User: The target is a bacterial winged helix-turn-helix domain-containing protein, possibly just one domain of it: RLQARWKDKPIALMPNEYRLLRYLMEQPGHVFSRGQLIAALGKNEQPIDERTVDAWVSRLRRALRDVGAGYPLRTVRSLGYVLDKP
The starting binder is a nanobody: QVQLQESGGGLVQAGGSLRLSCAASGSLSDILNMGWYRQAPGKQRELVAAITSDGYKDYANSVKGRFTISRDNAANTVYLQMNSLKPEDTAVYYCNVMDFNDYDEPDDYWGQGTQVTVSS

This is the structural model for those sequences.
């Protein structure tokens, strides 16, 4: 079973939030546009759009906050999203 | 302010069904995501199902195939059809609504919770 962890605490993520987190963690500090995230994560049967990416980011932020990881996933206004380096 | 009104919980025998609903009202902007969380005594709150404004649905692995989320955008209402209920599904179920924002901290609203109890 796929499971992300923060300081040995499990992060409660849906599969698509896990995929988003994993993709962002491959290049910490890199600003990904919504279009780049759609292209990387849109492997599902159902097409996704920017609103779905925004929803996944918002849910991932909630999950990270809930385990005490703070705000490492930031919005760069008009450009996209970035996961801060550890 | 946004108000969330949940209904549909209760006591049901294992194998039974319940349908939860949650109507959002108040100073609504552009609702991004609606969903259901649950929390059993002594456990962490977990996301059960979510549906985006464009209809993309996500489910926890423990409920896939048994639960169906849907929404009525005109009524700002989200539904959770819960079939083949198990005692492990016993929890307080919370409606969650996430509004669109371009900031780093989540901006969301929570219902008061509705008890679902599944007896063996």
């Amino acid at each position: 079973r796929l499971q992300a962890r923060w300081k040995d605490k499990p992060i409660a993520l849906m599969p698509n939030e896990y995929r988003l987190l994993r993709y962002l963690m491959e290049q910490p500090g890199h600003v990904f546009s919504r279009g780049q995230l759609i292209a990387a994560l849109g492997k599902n049967e159902q097409p996704i759009d920017e609103r779905t990416v925004d929803a996944w980011v918002s849910r991932l932020r909630r999950a990270l906050r809930d385990v005490g990881a703070g705000y490492p996933l930031r919005t760069v206004r008009s450009l996209g999203y970035v996961l801060d380096k550890p | 302010q946004v108000q969330l009104q949940e209904s549909g919980g209760g006591l049901v025998q294992a194998g039974g069904s319940l349908r939860l609903s949650c109507a959002a009202s108040g100073s609504l902007s552009d609702i991004l995501n609606m969903g259901w969380y649950r929390q059993a005594p002594g456990k962490q709150r977990e996301l059960v199902a979510a549906i985006t404004s464009d209809g993309y649905k996500d489910y926890a692995n423990s409920v896939k195939g048994r639960f169906t989320i849907s929404r009525d955008n005109a009524a700002n209402t989200v539904y959770l059809q819960m079939n083949s209920l198990k005692p492990e599904d016993t929890a307080v179920y919370y409606c969650n609504v996430m509004d669109f924002n371009d900031y780093d901290e989540p901006d969301d609203y929570w219902g008061q919770g509705t008890q679902v109890t599944v007896s063996s």
What is the site like?

Reply: It is largely helical and rich in arginine, including target R51, R59, R61 and R62, with nearby loops and strands contributing. Residues are numbered sequentially along each chain, without an antibody scheme. All structures and effects on binding are computed rather than measured, reflecting how a structure prediction model scores the interface. Each round is compared with the reference, the best design so far.

User: The first replacement is D to G at position 58, in CDR2. What happens?

Reply: It is far inferior by the score. Binder D58 forms a salt bridge with target R59 and hydrogen bonds with target N16 and W56. Glycine has no side chain to supply these, and no reliable pose emerges.

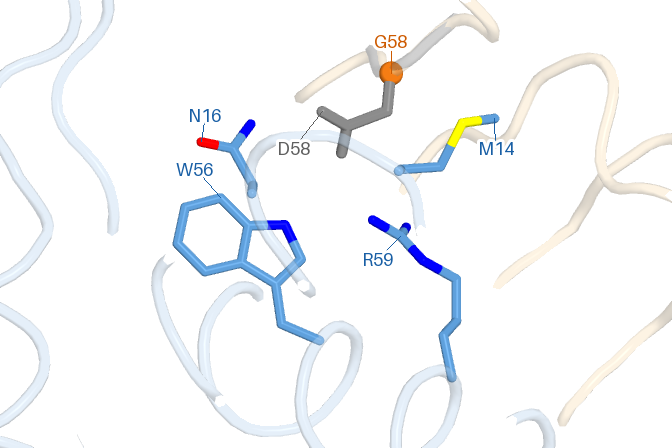
D to G at binder position 58 near target N16, W56 and R59, with old side chains gray, new ones orange and target residues blue. Throughout, dashed lines are the polar contacts of just the one model drawn; a bond that most other predictions lack is treated as absent in the text.

User: And N to G at position 33, in CDR1?

Reply: The score falls steeply. Binder N33 rests against target A55 and R59 and hydrogen bonds to the arginine. Losing that polar contact may be why the variant cannot be placed confidently.

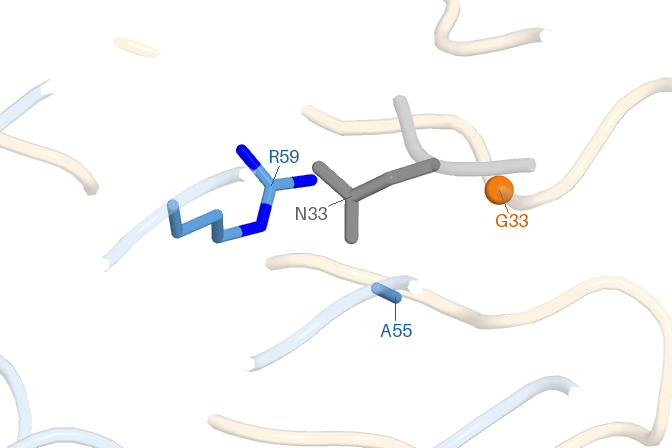
N to G at binder position 33, with target A55 and R59.

User: What about D to K at position 54, in CDR2?

Reply: The two are about level. Binder D54 hydrogen bonds to target T52 but sits near the like-charged target D49. Lysine removes both features and only grazes D49, so the effects may cancel.

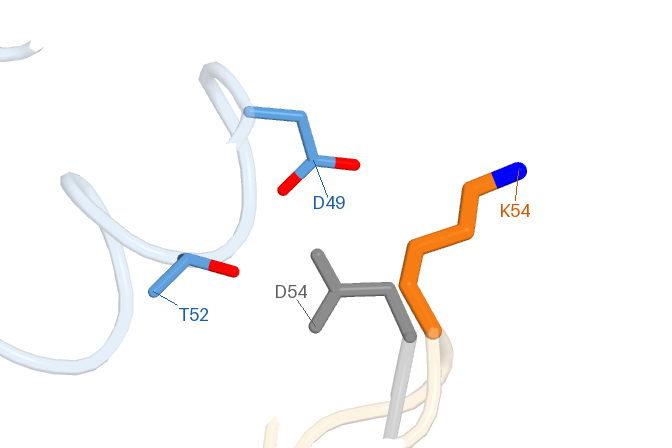
D to K at binder position 54, beside target D49 and T52.

User: M to V at position 98, in CDR3?

Reply: Valine is far inferior by the score and leaves the pose uncertain. Binder M98 lies against target S58, R59 and R62, a span that a short, branched side chain probably cannot cover.

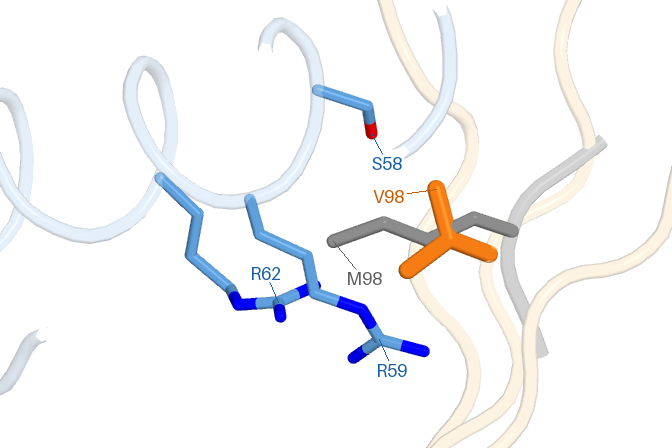
M to V at binder position 98, with target S58, R59 and R62.

User: Suppose D to L at position 30, L to F at position 32 and G to T at position 55 come together.

Reply: The combination is far inferior, with no dependable pose. In the reference's CDR1, D30 pairs with target R51, and L32 packs against target R51, D54 and A55. Binder G55, in CDR2, just brushes target Q46. Lost charge or added bulk could matter, but no single replacement can be blamed.

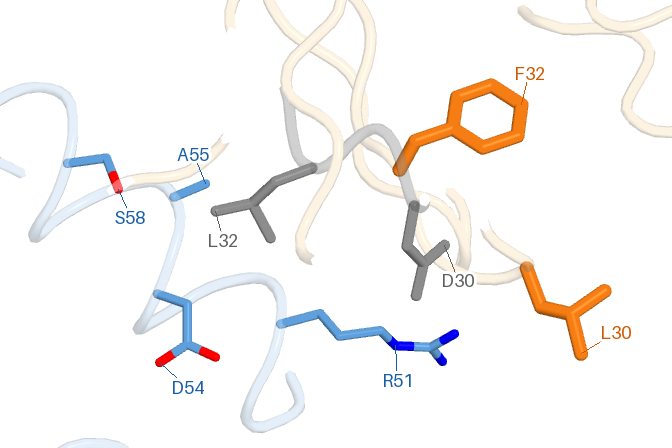
D to L at binder position 30 and L to F at position 32, near target R51, D54 and A55.

User: How does P to L at position 106, in CDR3, fare?

Reply: It is inferior by the score, and its placement is uncertain. Binder P106 hardly meets target S58, so contacts explain little. Leucine may be too bulky here.

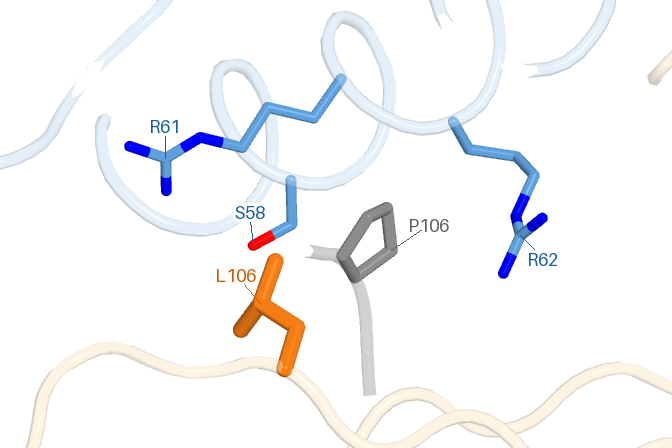
P to L at binder position 106, with target S58, R61 and R62.

User: Back in CDR2, what about D to T at position 58?

Reply: Threonine is far inferior too, giving no trustworthy pose. It can hydrogen bond but cannot replace the salt bridge to target R59. Together with the glycine result, this suggests aspartate's charge and shape both count.

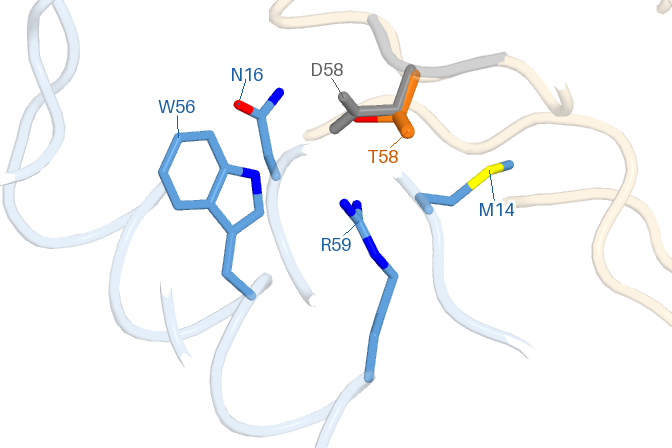
D to T at binder position 58, near target N16, W56 and R59.

User: Now L to Y at position 32, S to N at position 53 and E to Q at position 105?

Reply: By the score, this set is far inferior, and its pose is unresolved. It alters binder L32's packing against the target, along with S53 in CDR2, which skims target R51, and E105 in CDR3, which rests on target Y71. Their effects cannot be separated here.

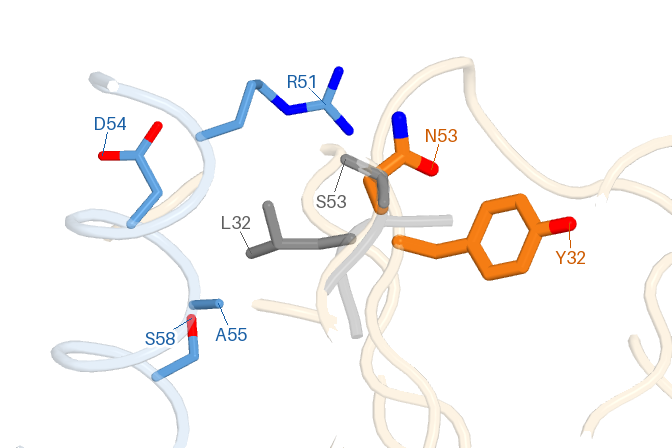
L to Y at binder position 32 and S to N at position 53, near target R51, D54 and A55.

User: I to T at position 31, in CDR1?

Reply: The score is essentially unchanged. Binder I31 hydrogen bonds to target R51 through its backbone, whereas threonine makes only glancing contact. Binder D30's salt bridge and some L32 packing also disappear, so the contacts do not explain the tie. The reference stays.

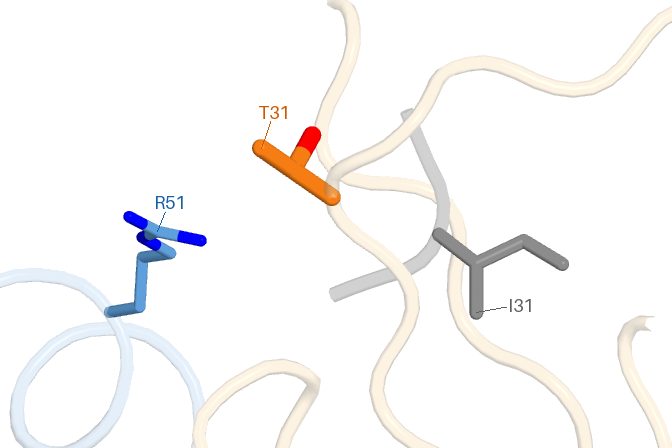
I to T at binder position 31, beside target R51.

User: What does N to E at position 33 do?

Reply: It is superior by the score and becomes the reference. Glutamate keeps the packing against target A55 and R59 and turns the hydrogen bond with R59 into a salt bridge. That charge pairing seemingly outweighs losing binder A50's contact with target R59 and binder D102's bridge to target R34.

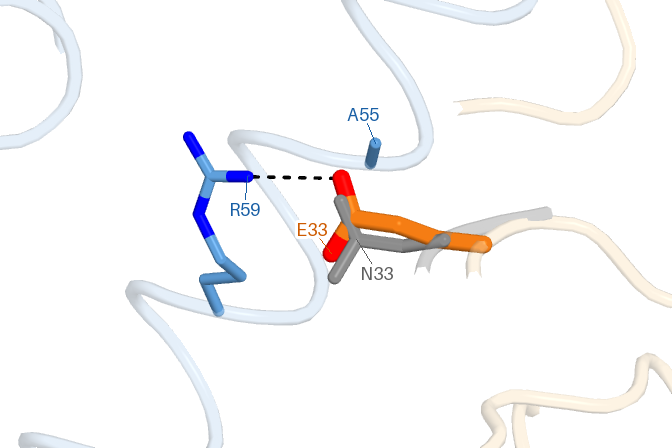
N to E at binder position 33, with target A55 and R59.

User: And L to Y at position 32 alone?

Reply: Tyrosine is far inferior, with no convincing pose. Binder L32 fits against target R51, D54 and A55, where an aromatic ring may lack room. Crowding could also contribute in both earlier combinations with a ring here.

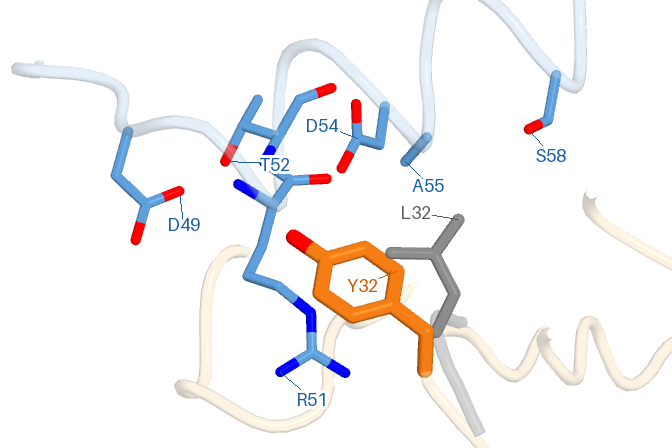
L to Y at binder position 32, near target R51, D54 and A55.

User: Take E to R at position 33, S to V at position 53 and D to E at position 104.

Reply: That variant scores as far inferior and has no settled pose. Arginine puts a positive charge where binder E33 pairs with target R59, and valine removes the hydroxyl of binder S53, now hydrogen bonded to target R51. Binder D104, in CDR3, only skirts target T75 and R77. Repulsion is plausible but is not isolated.

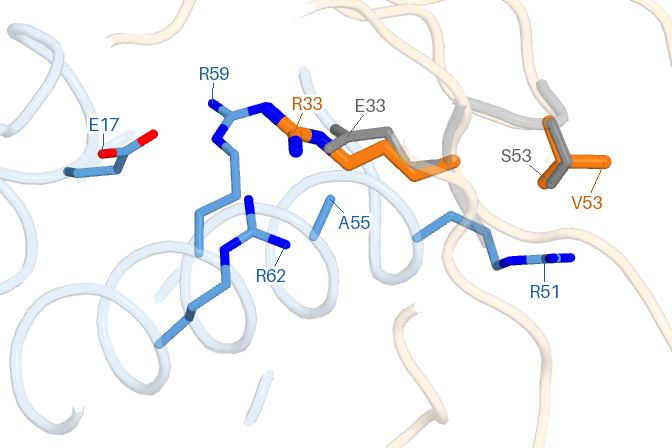
E to R at binder position 33 and S to V at position 53, near target R51, A55 and R59.

User: T to I at position 52, in CDR2?

Reply: Isoleucine is superior by the score and is carried forward. The reference's threonine scarcely reaches target T52 and A55, while isoleucine packs against both and target R51, probably filling the space better. Hydrogen bonds also appear from binder D54 to the target T52 backbone and from binder D58 to target W56.

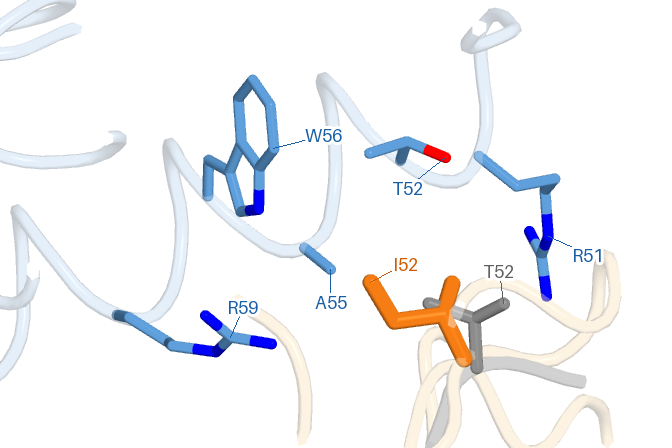
T to I at binder position 52, with target R51, T52 and A55.

User: What about L to S at position 32, Y to R at position 56 and Y to K at position 59?

Reply: Together they are far inferior, and the pose is unreliable. Serine shortens binder L32, and arginine replaces the Y56 ring in CDR2 that lies against target Q46, I48, T52 and W56. Binder Y59 only grazes target M14. Lost packing and added positive charge are both possible causes.

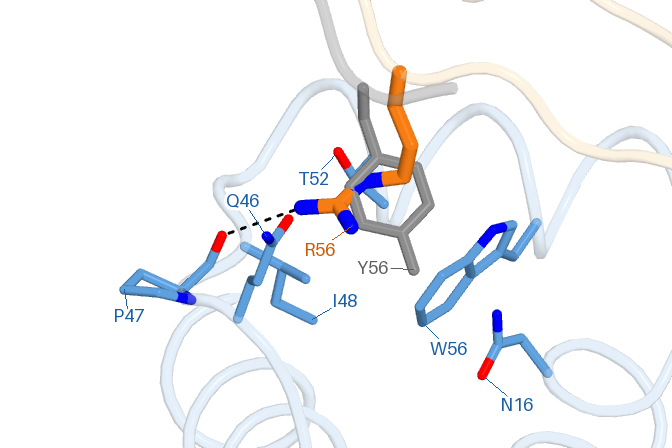
Y to R at binder position 56, near target Q46, I48, T52 and W56.

User: I to K at position 52?

Reply: The score marks lysine as far inferior, with no clear placement. It swaps isoleucine's nonpolar packing on target R51, T52 and A55 for a positive charge, likely unwelcome in a snug spot beside an arginine.

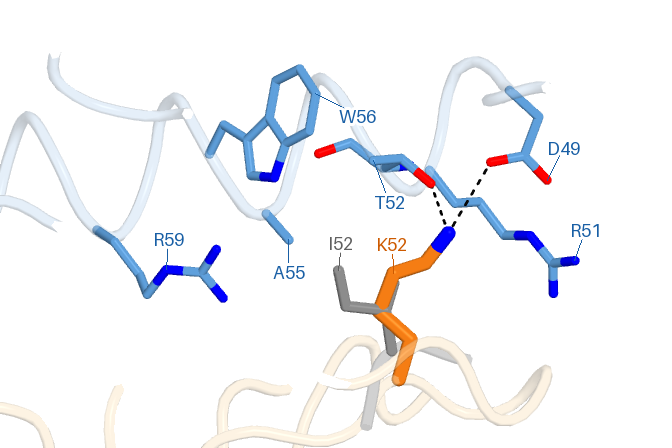
I to K at binder position 52, near target R51, T52 and A55.

User: D to R at position 54?

Reply: It is neither superior nor inferior, so the reference stands. Arginine makes a salt bridge with target D49 and still touches target R51, but the hydrogen bonds to target T52 go, as does binder F100's packing on target D54. As with lysine, reversing the charge brings no net gain.

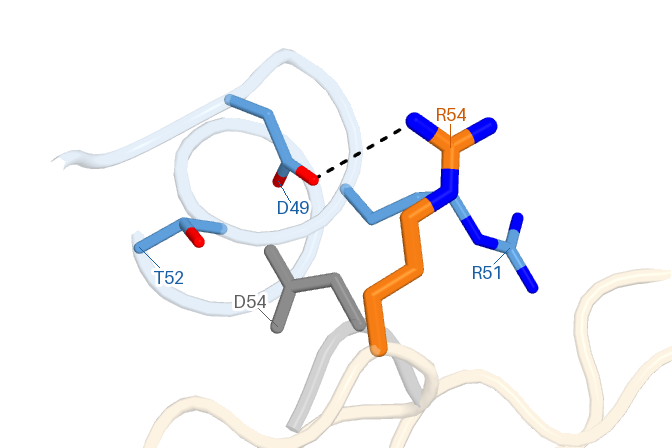
D to R at binder position 54, with target D49, R51 and T52.

User: D to F at position 102, in CDR3?

Reply: The score barely moves, and aspartate stays. Both residues merely brush target R77, suggesting this side chain contributes little.

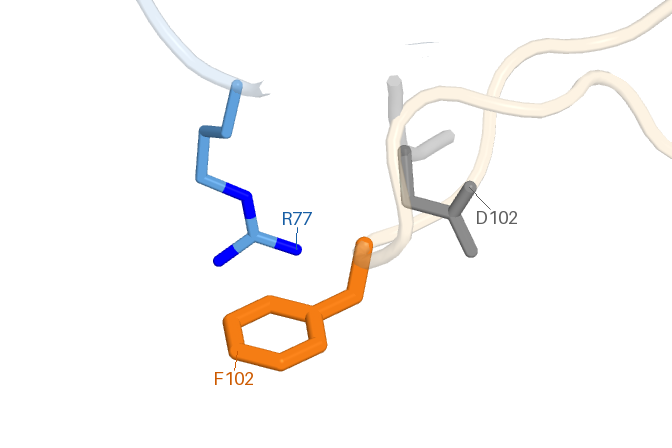
D to F at binder position 102, beside target R77.

User: How about D to G at position 54, E to D at position 105 and P to A at position 106?

Reply: This set is superior by the score and becomes the reference. Glycine gives up the hydrogen bonds to target T52 but removes the like charge near target D49. Where binder E105 barely reached target R61, aspartate packs and forms a salt bridge with it, and hydrogen bonds to target Y71. Alanine loosens proline's current contact with target S58, while binder D104 gains a bridge to target R34. The new charge pairs may help, though no replacement earns the credit alone.

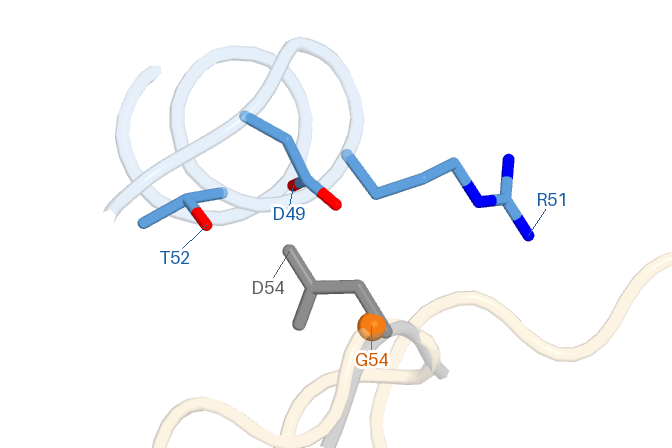
D to G at binder position 54, with target D49, R51 and T52.

User: Which design is best overall?

Reply: The one carrying binder E33, I52, G54, D105 and A106. It is far superior to the start by the score, with a confidently predicted interface, although real binding is unknown.

Its sequence is: QVQLQESGGGLVQAGGSLRLSCAASGSLSDILEMGWYRQAPGKQRELVAAIISGGYKDYANSVKGRFTISRDNAANTVYLQMNSLKPEDTAVYYCNVMDFNDYDDADDYWGQGTQVTVSS

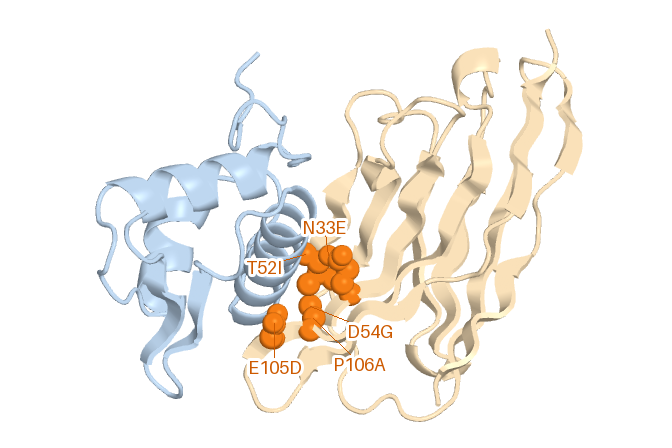
The whole final complex, with the target pale blue, the binder pale orange and side chains that differ from the start as orange spheres.

User: What does this target want from a binder?

Reply: The predictions favor acidic side chains facing its arginines, above all binder E33 and D58 at target R59. Binder D30, D104, D105 and D108 also pair with target R51, R34, R61 and R62, respectively, though their individual worth is untested.

They also favor well-fitted nonpolar packing around target A55, from leucine at binder position 32, isoleucine at 52 and methionine at 98. Binder Y56 adds a broad aromatic contact, never changed on its own. Binder positions 31, 54 and 102 tolerate the replacements tried.

The predictions argue against stripping the side chain at binder position 33, losing the aspartate at 58, shortening 98, or placing tyrosine at 32, lysine at 52 or leucine at 106.